The target is the UPF0237 protein FPFC_010630 from Fructobacillus.

Target sequence: MIKAVVTVVGQDQTGIVAGIATTLAKHGVNILDMSQTIMSETFTMSMLVALDAADSFDDIYAAVKEEGARLGVTVHVQRQEIFDTMAHI

Starting nanobody, numbered sequentially along its chain: QLQLVESGGGLVQAGGSLRLSCTASGSFDQGGWFRQGPGKEREFVAVIDVKNGTTVYVDSVKGRFTISRDNAKNTLYLQMNSLKSEDTAVYYCAALPLGRGPRQLYWGKGTRVTVSS

A model of the two together, with the target as the first chain:
């Protein structure tokens, strides 16, 4: 199991959460937690997610990035385990 | 601070149904259900956008579970049908309070659902 942070930034609009969550659910990605900020017209969201180690990280990243483009928002996916390993140094 | 109280958990035989309720102390714009099985991480089950009613489900519960809300009561529901032993878990209600500044999920303390074979 691989943990990652999905970060979404863009113009606030209806359907951003539903679109990203649907894409994650379709790829078997588990949503563990989320937080959001809407400042003026800018939407920012962070989701903590878990991926099966057998799943392709690149395929999931491409799918959520494509959904972000459809919604007009920028999506990044960053593996949390790499961050945790570096923090032990 | 948003407070969430779940109810409706219990013991049920496989193939049975339960309805969970979650009452919030104030308004929220996103509400959801998560569950944690024995020895497992908490997993997403369903979310609803309170304003427009859009729902998202994890694939394992699609067609069996239905999330809904009653905005007048600040209440979320989870109707669980065709229950399987794999659905045994503590079910947590979660919600994002209304607002435009920084917001995080608030969590209930959970209600236990046990599905016996």
């Amino acid at each position: 199991m691989i943990k990652a942070v999905v970060t979404v930034v863009g113009q606030d609009q209806t359907g951003i959460v539903a679109g990203i969550a649907t894409t994650l659910a379709k790829h078997g990605v588990n949503i563990l937690d989320m937080s959001q900020t809407i400042m003026s017209e800018t939407f920012t969201m962070s989701m903590l997610v878990a991926l099966d180690a057998a799943d392709s990280f690149d395929d999931i990243y491409a799918a959520v990035k494509e959904e972000g483009a459809r919604l007009g928002v920028t999506v990044h996916v960053q593996r949390q385990e790499i961050f945790d390993t570096m923090a032990h140094i | 601070q948003l407070q969430l109280v779940e109810s409706g958990g219990g013991l049920v035989q496989a193939g049975g149904s339960l309805r969970l309720s979650c009452t919030a102390s104030g308004s929220f714009d996103q509400g959801g259900w998560f569950r944690q099985g024995p020895g497992k991480e908490r997993e997403f089950v369903a979310v609803i956008d309170v304003k427009n009613g859009t729902t998202v489900y994890v694939d394992s519960v699609k067609g069996r579970f239905t999330i809904s809300r009653d905005n007048a009561k600040n209440t979320l529901y989870l109707q669980m049908n065709s229950l399987k032993s794999e659905d045994t878990a503590v079910y947590y209600c979660a919600a994002l309070p209304l607002g435009r500044g920084p917001r995080q999920l608030y969590w209930g303390k959970g209600t236990r659902v046990t599905v016996s074979s």

None of these binders has been made or tested, so every structure and outcome is a prediction.

## Design 1: R100F

We begin in the nanobody's CDR3 loop with R100F, which is predicted to be very harmful. R100 lies against the target's I38 and hydrogen-bonds to the backbone of target S40, in the loop just beyond. With phenylalanine, the nanobody can no longer be placed reliably. A ring could cover isoleucine but cannot supply that hydrogen bond, which may explain the loss.

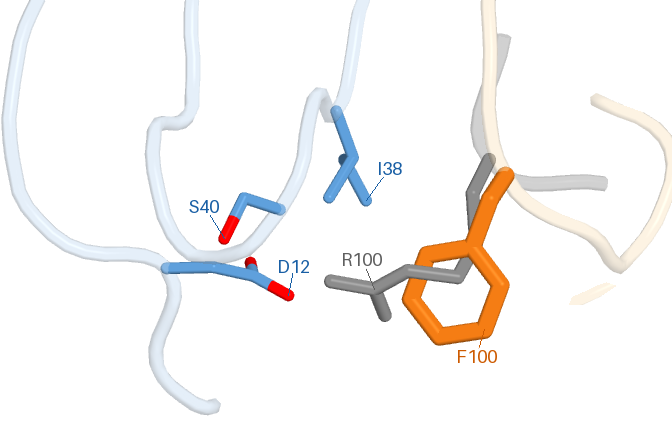
R100F beside target D12, I38 and S40, with the old side chain in gray, the new one in orange and target residues in blue. Only one of the repeated predictions is pictured each time, with dashes for its possible hydrogen bonds; the text counts only contacts that most of the models share.

## Design 2: G101A

One position along, G101A sharply reduces predicted binding. The glycine only grazes the target strand at Q36, T37 and I38, yet adding a methyl group leaves no convincing complex. Perhaps the loop needs a backbone shape that glycine adopts easily.

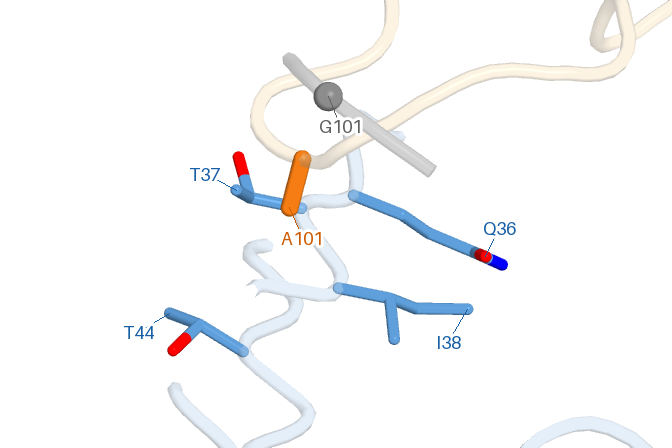
G101A, overlaid on the earlier pose, with target Q36, T37, I38 and T44.

## Design 3: R103S

R103S is predicted to diminish binding greatly. The binder's R103 holds target Q36 both backbone to backbone and through a further hydrogen bond. Serine could in principle keep the backbone bond, but the binding mode becomes uncertain, so a larger side chain may help support this stretch.

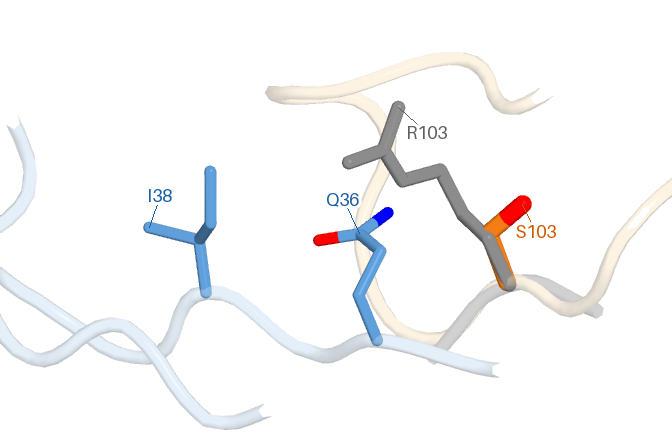
R103S next to target Q36 and I38.

## Design 4: L105D

Near the end of CDR3, L105D is predicted to be very harmful. The leucine rests on target D33 and M34, and its backbone pairs with that of M34. The aspartate variant has no dependable fit, plausibly because it removes hydrophobic surface and brings a negative charge up to D33.

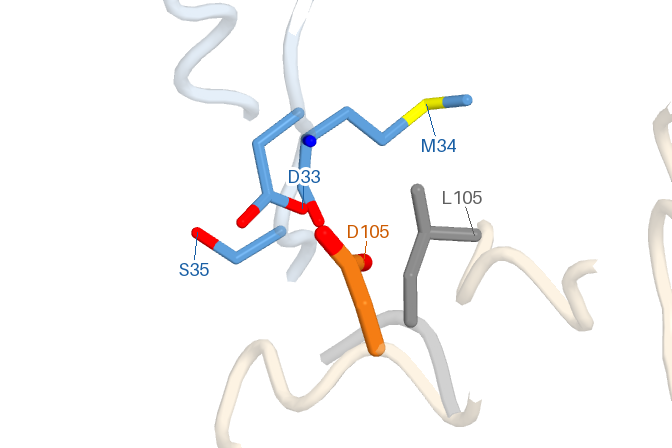
L105D, superimposed on the earlier pose, with target D33, M34 and S35.

## Design 5: R100G and Q104D

Now we pair R100G with Q104D, and predicted binding is much reduced. Glycine removes the side chain that reaches target I38 and S40, while aspartate replaces a glutamine that only brushes target M34 and S35. No clear arrangement emerges, and we cannot divide the blame between the substitutions.

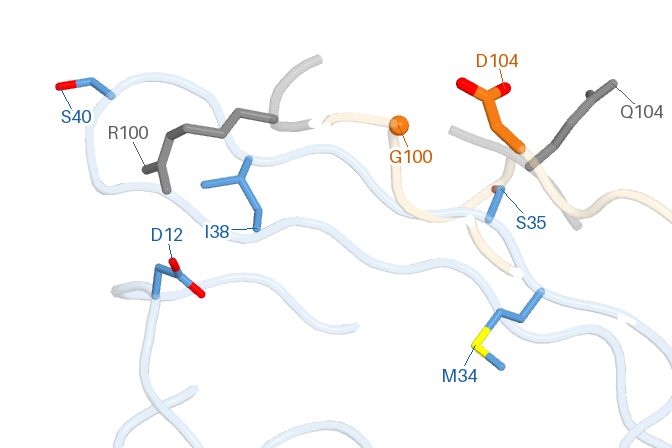
R100G and Q104D, laid onto the earlier pose, with target D12, M34, S35, I38 and S40.

## Design 6: T54Q

Over in CDR2, T54Q is predicted to be helpful. Threonine hardly reaches A18 on the target's helix, whereas glutamine settles against it. The longer side chain probably closes a gap, offering its methylene groups to the small nonpolar alanine. This becomes the best design so far, and we carry Q54 forward.

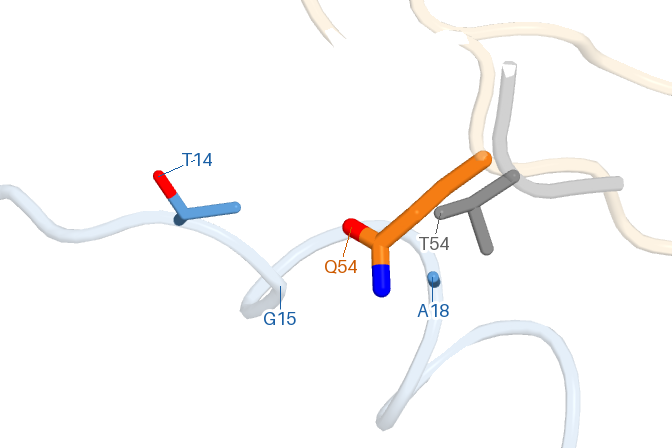
T54Q with target T14, G15 and A18.

## Design 7: Q30V and N52L

Together, Q30V in CDR1 and N52L in CDR2 are predicted to diminish binding severely. Q30 leans on V17 in the target's helix, and N52 skims the target's loop at T14. With both made hydrophobic, the nanobody's position is unresolved. Either substitution could be responsible.

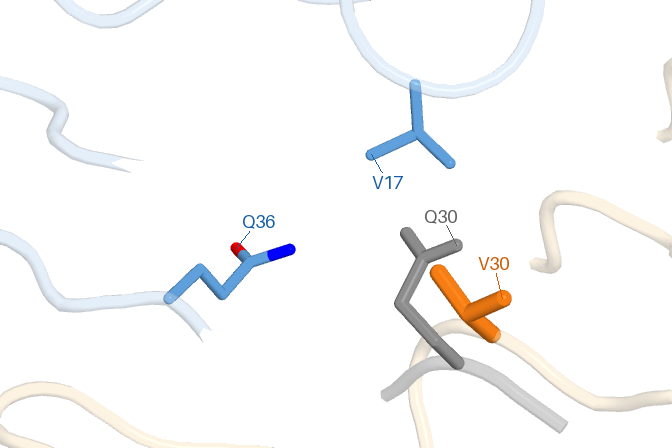
Q30V near target V17 and Q36.

## Design 8: L96Q and R100S

Back in CDR3, L96Q with R100S greatly reduces predicted binding. L96 sits against target M34 and Q36, while R100 covers target I38 and bonds to the backbones of I38 and S40. The variant yields no trustworthy complex. A polar glutamine may suit methionine poorly, and serine lacks arginine's reach, but we cannot separate these effects.

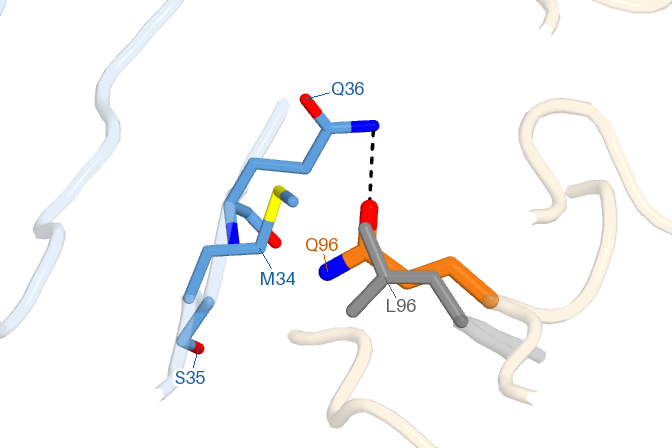
L96Q with target M34, S35 and Q36.

## Design 9: N52L

Taken alone, N52L is predicted to be very harmful. It is enough to unsettle the modelled complex without Q30V, whose own effect remains unknown. The faint contact between N52 and target T14 does not explain so large a loss; the asparagine may help shape CDR2.

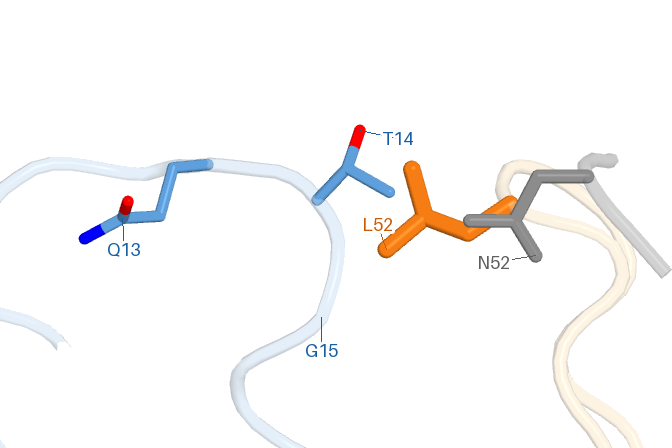
N52L, overlaid on the earlier pose, with target Q13, T14 and G15.

## Design 10: Q104S and L105F

With Q104S and L105F, predicted binding is improved. S104 fits against target S35, which the glutamine only brushed. F105 keeps leucine's contacts with target D33 and M34, including the backbone hydrogen bond. The small serine may sit closer to the strand, and an aromatic ring generally suits methionine, but neither can take sole credit. Both join Q54 in the best design so far.

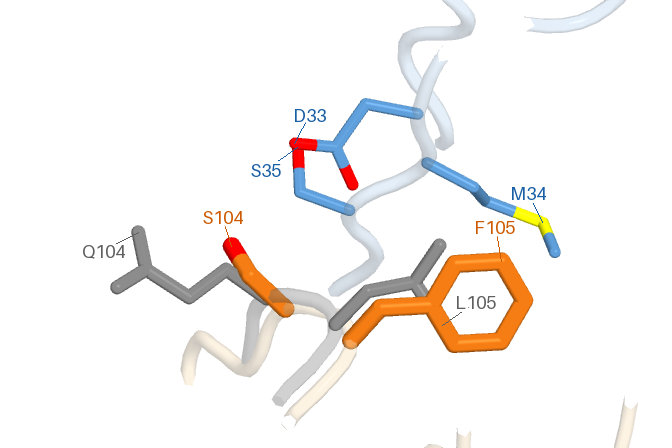
Q104S and L105F alongside target D33, M34 and S35.

## Design 11: V56Y and R103S

Combining V56Y and R103S is predicted to be highly harmful. V56, at the edge of CDR2, nestles against A18, A21 and T22 on the target's helix, and R103 bonds to target Q36. The variant cannot be placed with confidence. R103S was already damaging in the starting design, so we learn little about the tyrosine.

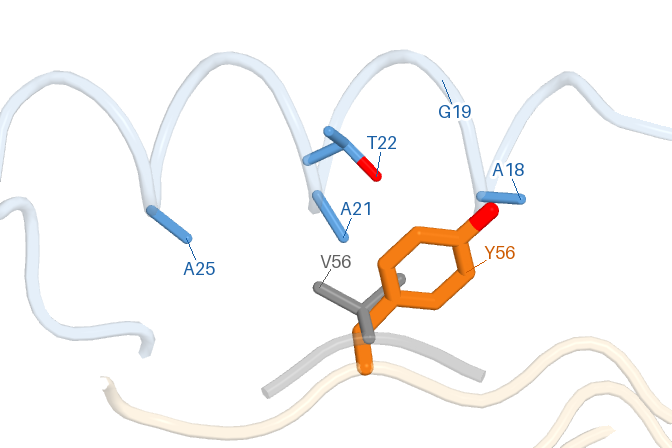
V56Y with target A18, G19, A21, T22 and A25.

## Design 12: G101H

G101H is predicted to diminish binding substantially. Here we still get a modelled complex, and histidine touches target Q36 and T37 as lightly as glycine does. The contacts therefore offer no explanation. As with alanine, the cost may lie in the loop's own conformation.

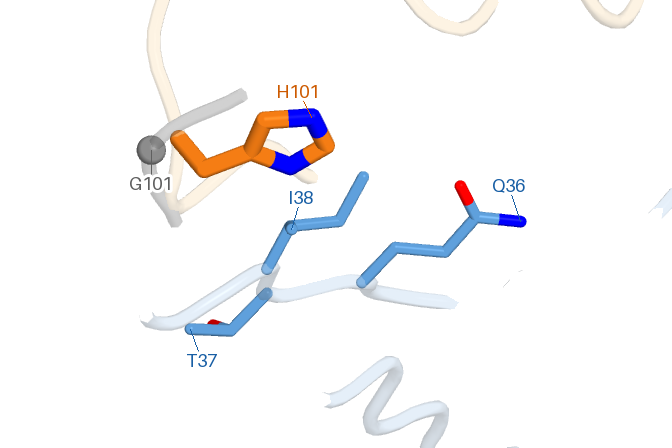
G101H beside target Q36, T37 and I38.

## Design 13: Q54S and V56Y

When Q54S accompanies V56Y, predicted binding is strongly reduced. Both original residues touch the target's helix, Q54 at A18 and V56 at A18, A21 and T22, and no reliable arrangement survives their replacement. Serine may be too short or tyrosine too bulky; this pair cannot tell us which matters.

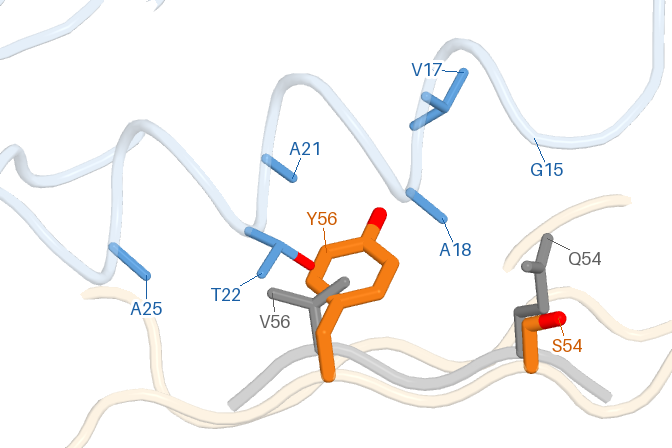
Q54S and V56Y with target G15, V17, A18, A21, T22 and A25.

## Design 14: R103Y

R103Y is predicted to be harmless, with no clear gain. Tyrosine keeps the backbone pairing with target Q36 but loses arginine's additional hydrogen bond. Elsewhere, binder D29 gains a bond to Q36 and binder L96 gains contact with target M34, while binder S104 loses its packing against target S35.

These shifts may offset one another. Since serine fared badly here, size seems to count for more than charge. The best design so far keeps R103.

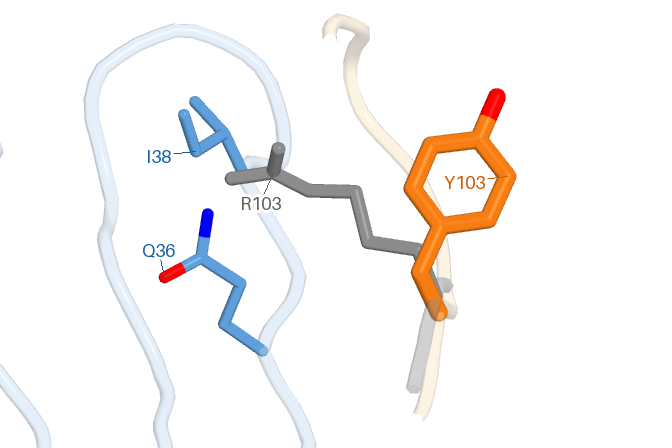
R103Y next to target Q36 and I38.

## Design 15: G101D

G101D is predicted to be very harmful. Where glycine lightly meets target Q36 and T37, aspartate leaves the whole binding mode in doubt. Small, aromatic and acidic replacements have all fared badly, which suggests that having any side chain here is the problem.

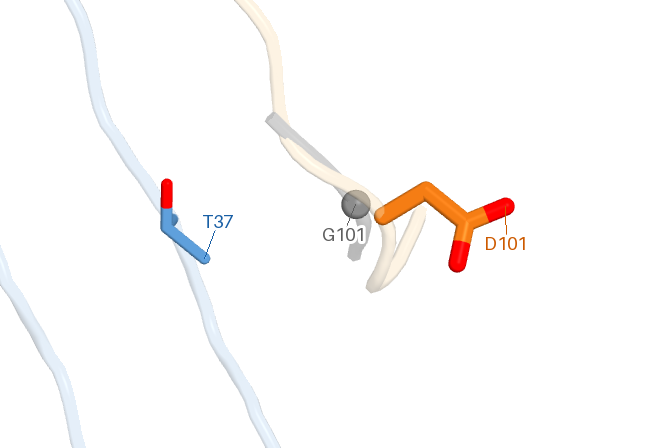
G101D, superimposed on the earlier pose, with target T37.

## Design 16: S104K

With S104K, predicted binding is essentially unchanged. Lysine lies against target S35 just as serine does, so this contact apparently does not require a small residue, and the added charge brings no evident benefit. We stay with S104.

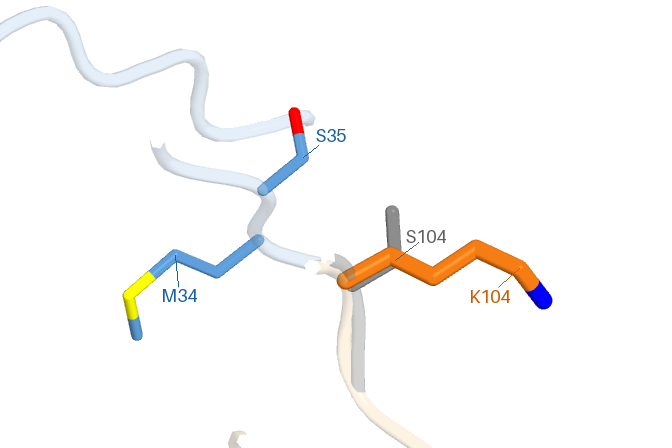
S104K near target M34 and S35.

## Design 17: F105M

Next door, F105M greatly reduces predicted binding. Phenylalanine covers target D33 and M34 and shares a backbone bond with M34, whereas methionine gives no credible fit. Leucine also supported these contacts, so hydrophobicity alone seems insufficient. A branched or ring-shaped side chain may hold this spot better than a flexible, linear one.

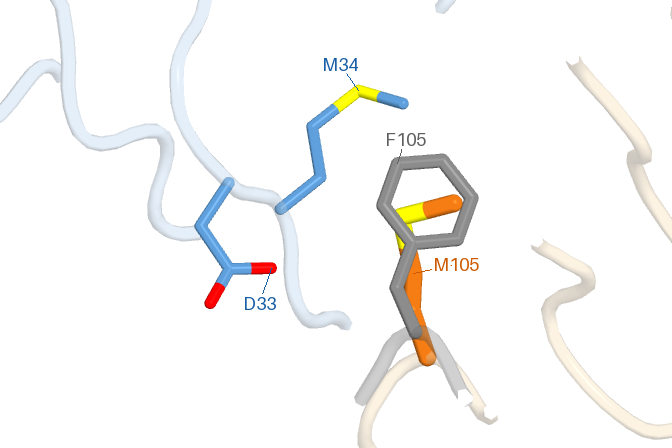
F105M with target D33 and M34.

## Design 18: L98S

L98S, within CDR3, is predicted to boost binding greatly. Neither leucine nor serine makes lasting contact with the target, so the effect appears indirect. Binder Q30 gains a hydrogen bond to target Q36 and binder L96 gains packing against target M34, while binder S104 loses its fit against target S35.

A small polar residue may let the loop settle more favorably, though the contacts do not establish this. We carry S98 forward in the best design so far.

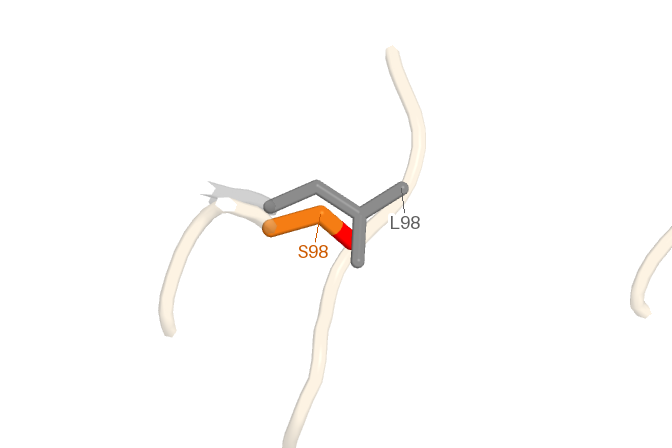
L98S, with no target residue near enough to be drawn.

## Design 19: V56Y

On its own, V56Y is predicted to be very harmful. Valine fits against target A18, A21 and T22, and with tyrosine the complex is no longer well defined. These small helix residues probably allow a close approach that leaves no room for a large ring. We keep V56.

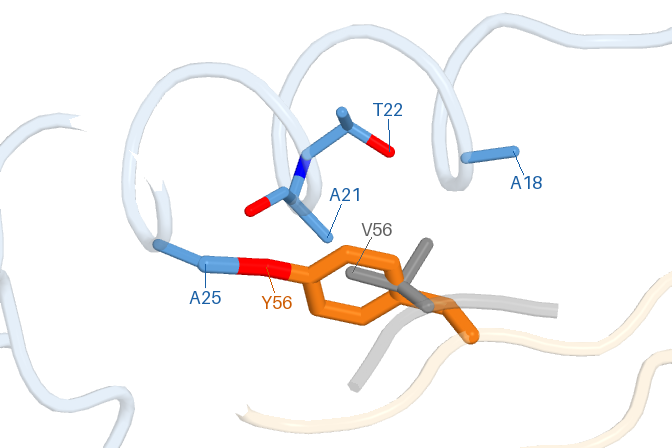
V56Y beside target A18, A21, T22 and A25.

## The resulting nanobody

The best design overall is design 18, which carries T54Q, L98S, Q104S and L105F. Its predicted binding is greatly improved over the start, and its interface is modelled with confidence.

Final sequence: QLQLVESGGGLVQAGGSLRLSCTASGSFDQGGWFRQGPGKEREFVAVIDVKNGQTVYVDSVKGRFTISRDNAKNTLYLQMNSLKSEDTAVYYCAALPSGRGPRSFYWGKGTRVTVSS

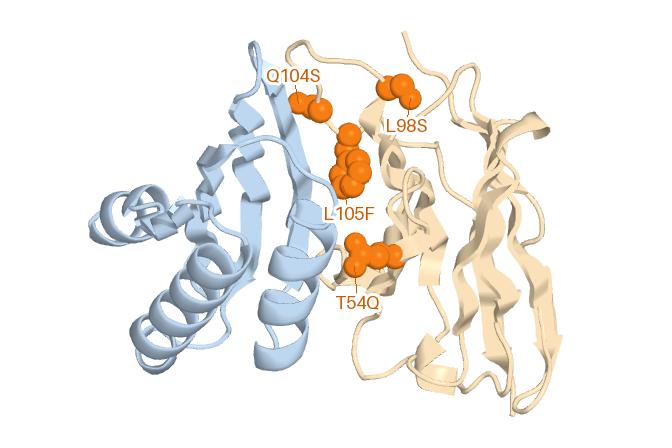
The final complex, with the target in pale blue, the binder in pale orange and side chains that differ from the start as orange spheres.

So what does this target want? The predictions favor a CDR3 that follows the target strand from D33 to I38, with binder positions 105, 103 and 100 making backbone hydrogen bonds to M34, Q36 and I38, respectively. They favor arginine at 100, a large residue such as arginine or tyrosine at 103, and phenylalanine or leucine at 105. Position 104 accepts serine or lysine. Glycine at 101 and serine at 98 are preferred despite little or no contact, possibly for the loop's shape.

Against the target's helix, the predictions favor a compact valine at binder position 56 and the reach of glutamine at 54. Binder Q30 and L96 both meet target M34 and Q36, although neither was varied alone. The modelled interface also draws on framework residues that were never changed: E41 forms a salt bridge with target K3, R42 and F44 engage target N30 to L32, and W107 rests on target D33.

In the binder, the predictions argue against replacing G101, shrinking 103 to serine, or putting phenylalanine at 100, aspartate or methionine at 105, leucine at 52 or tyrosine at 56.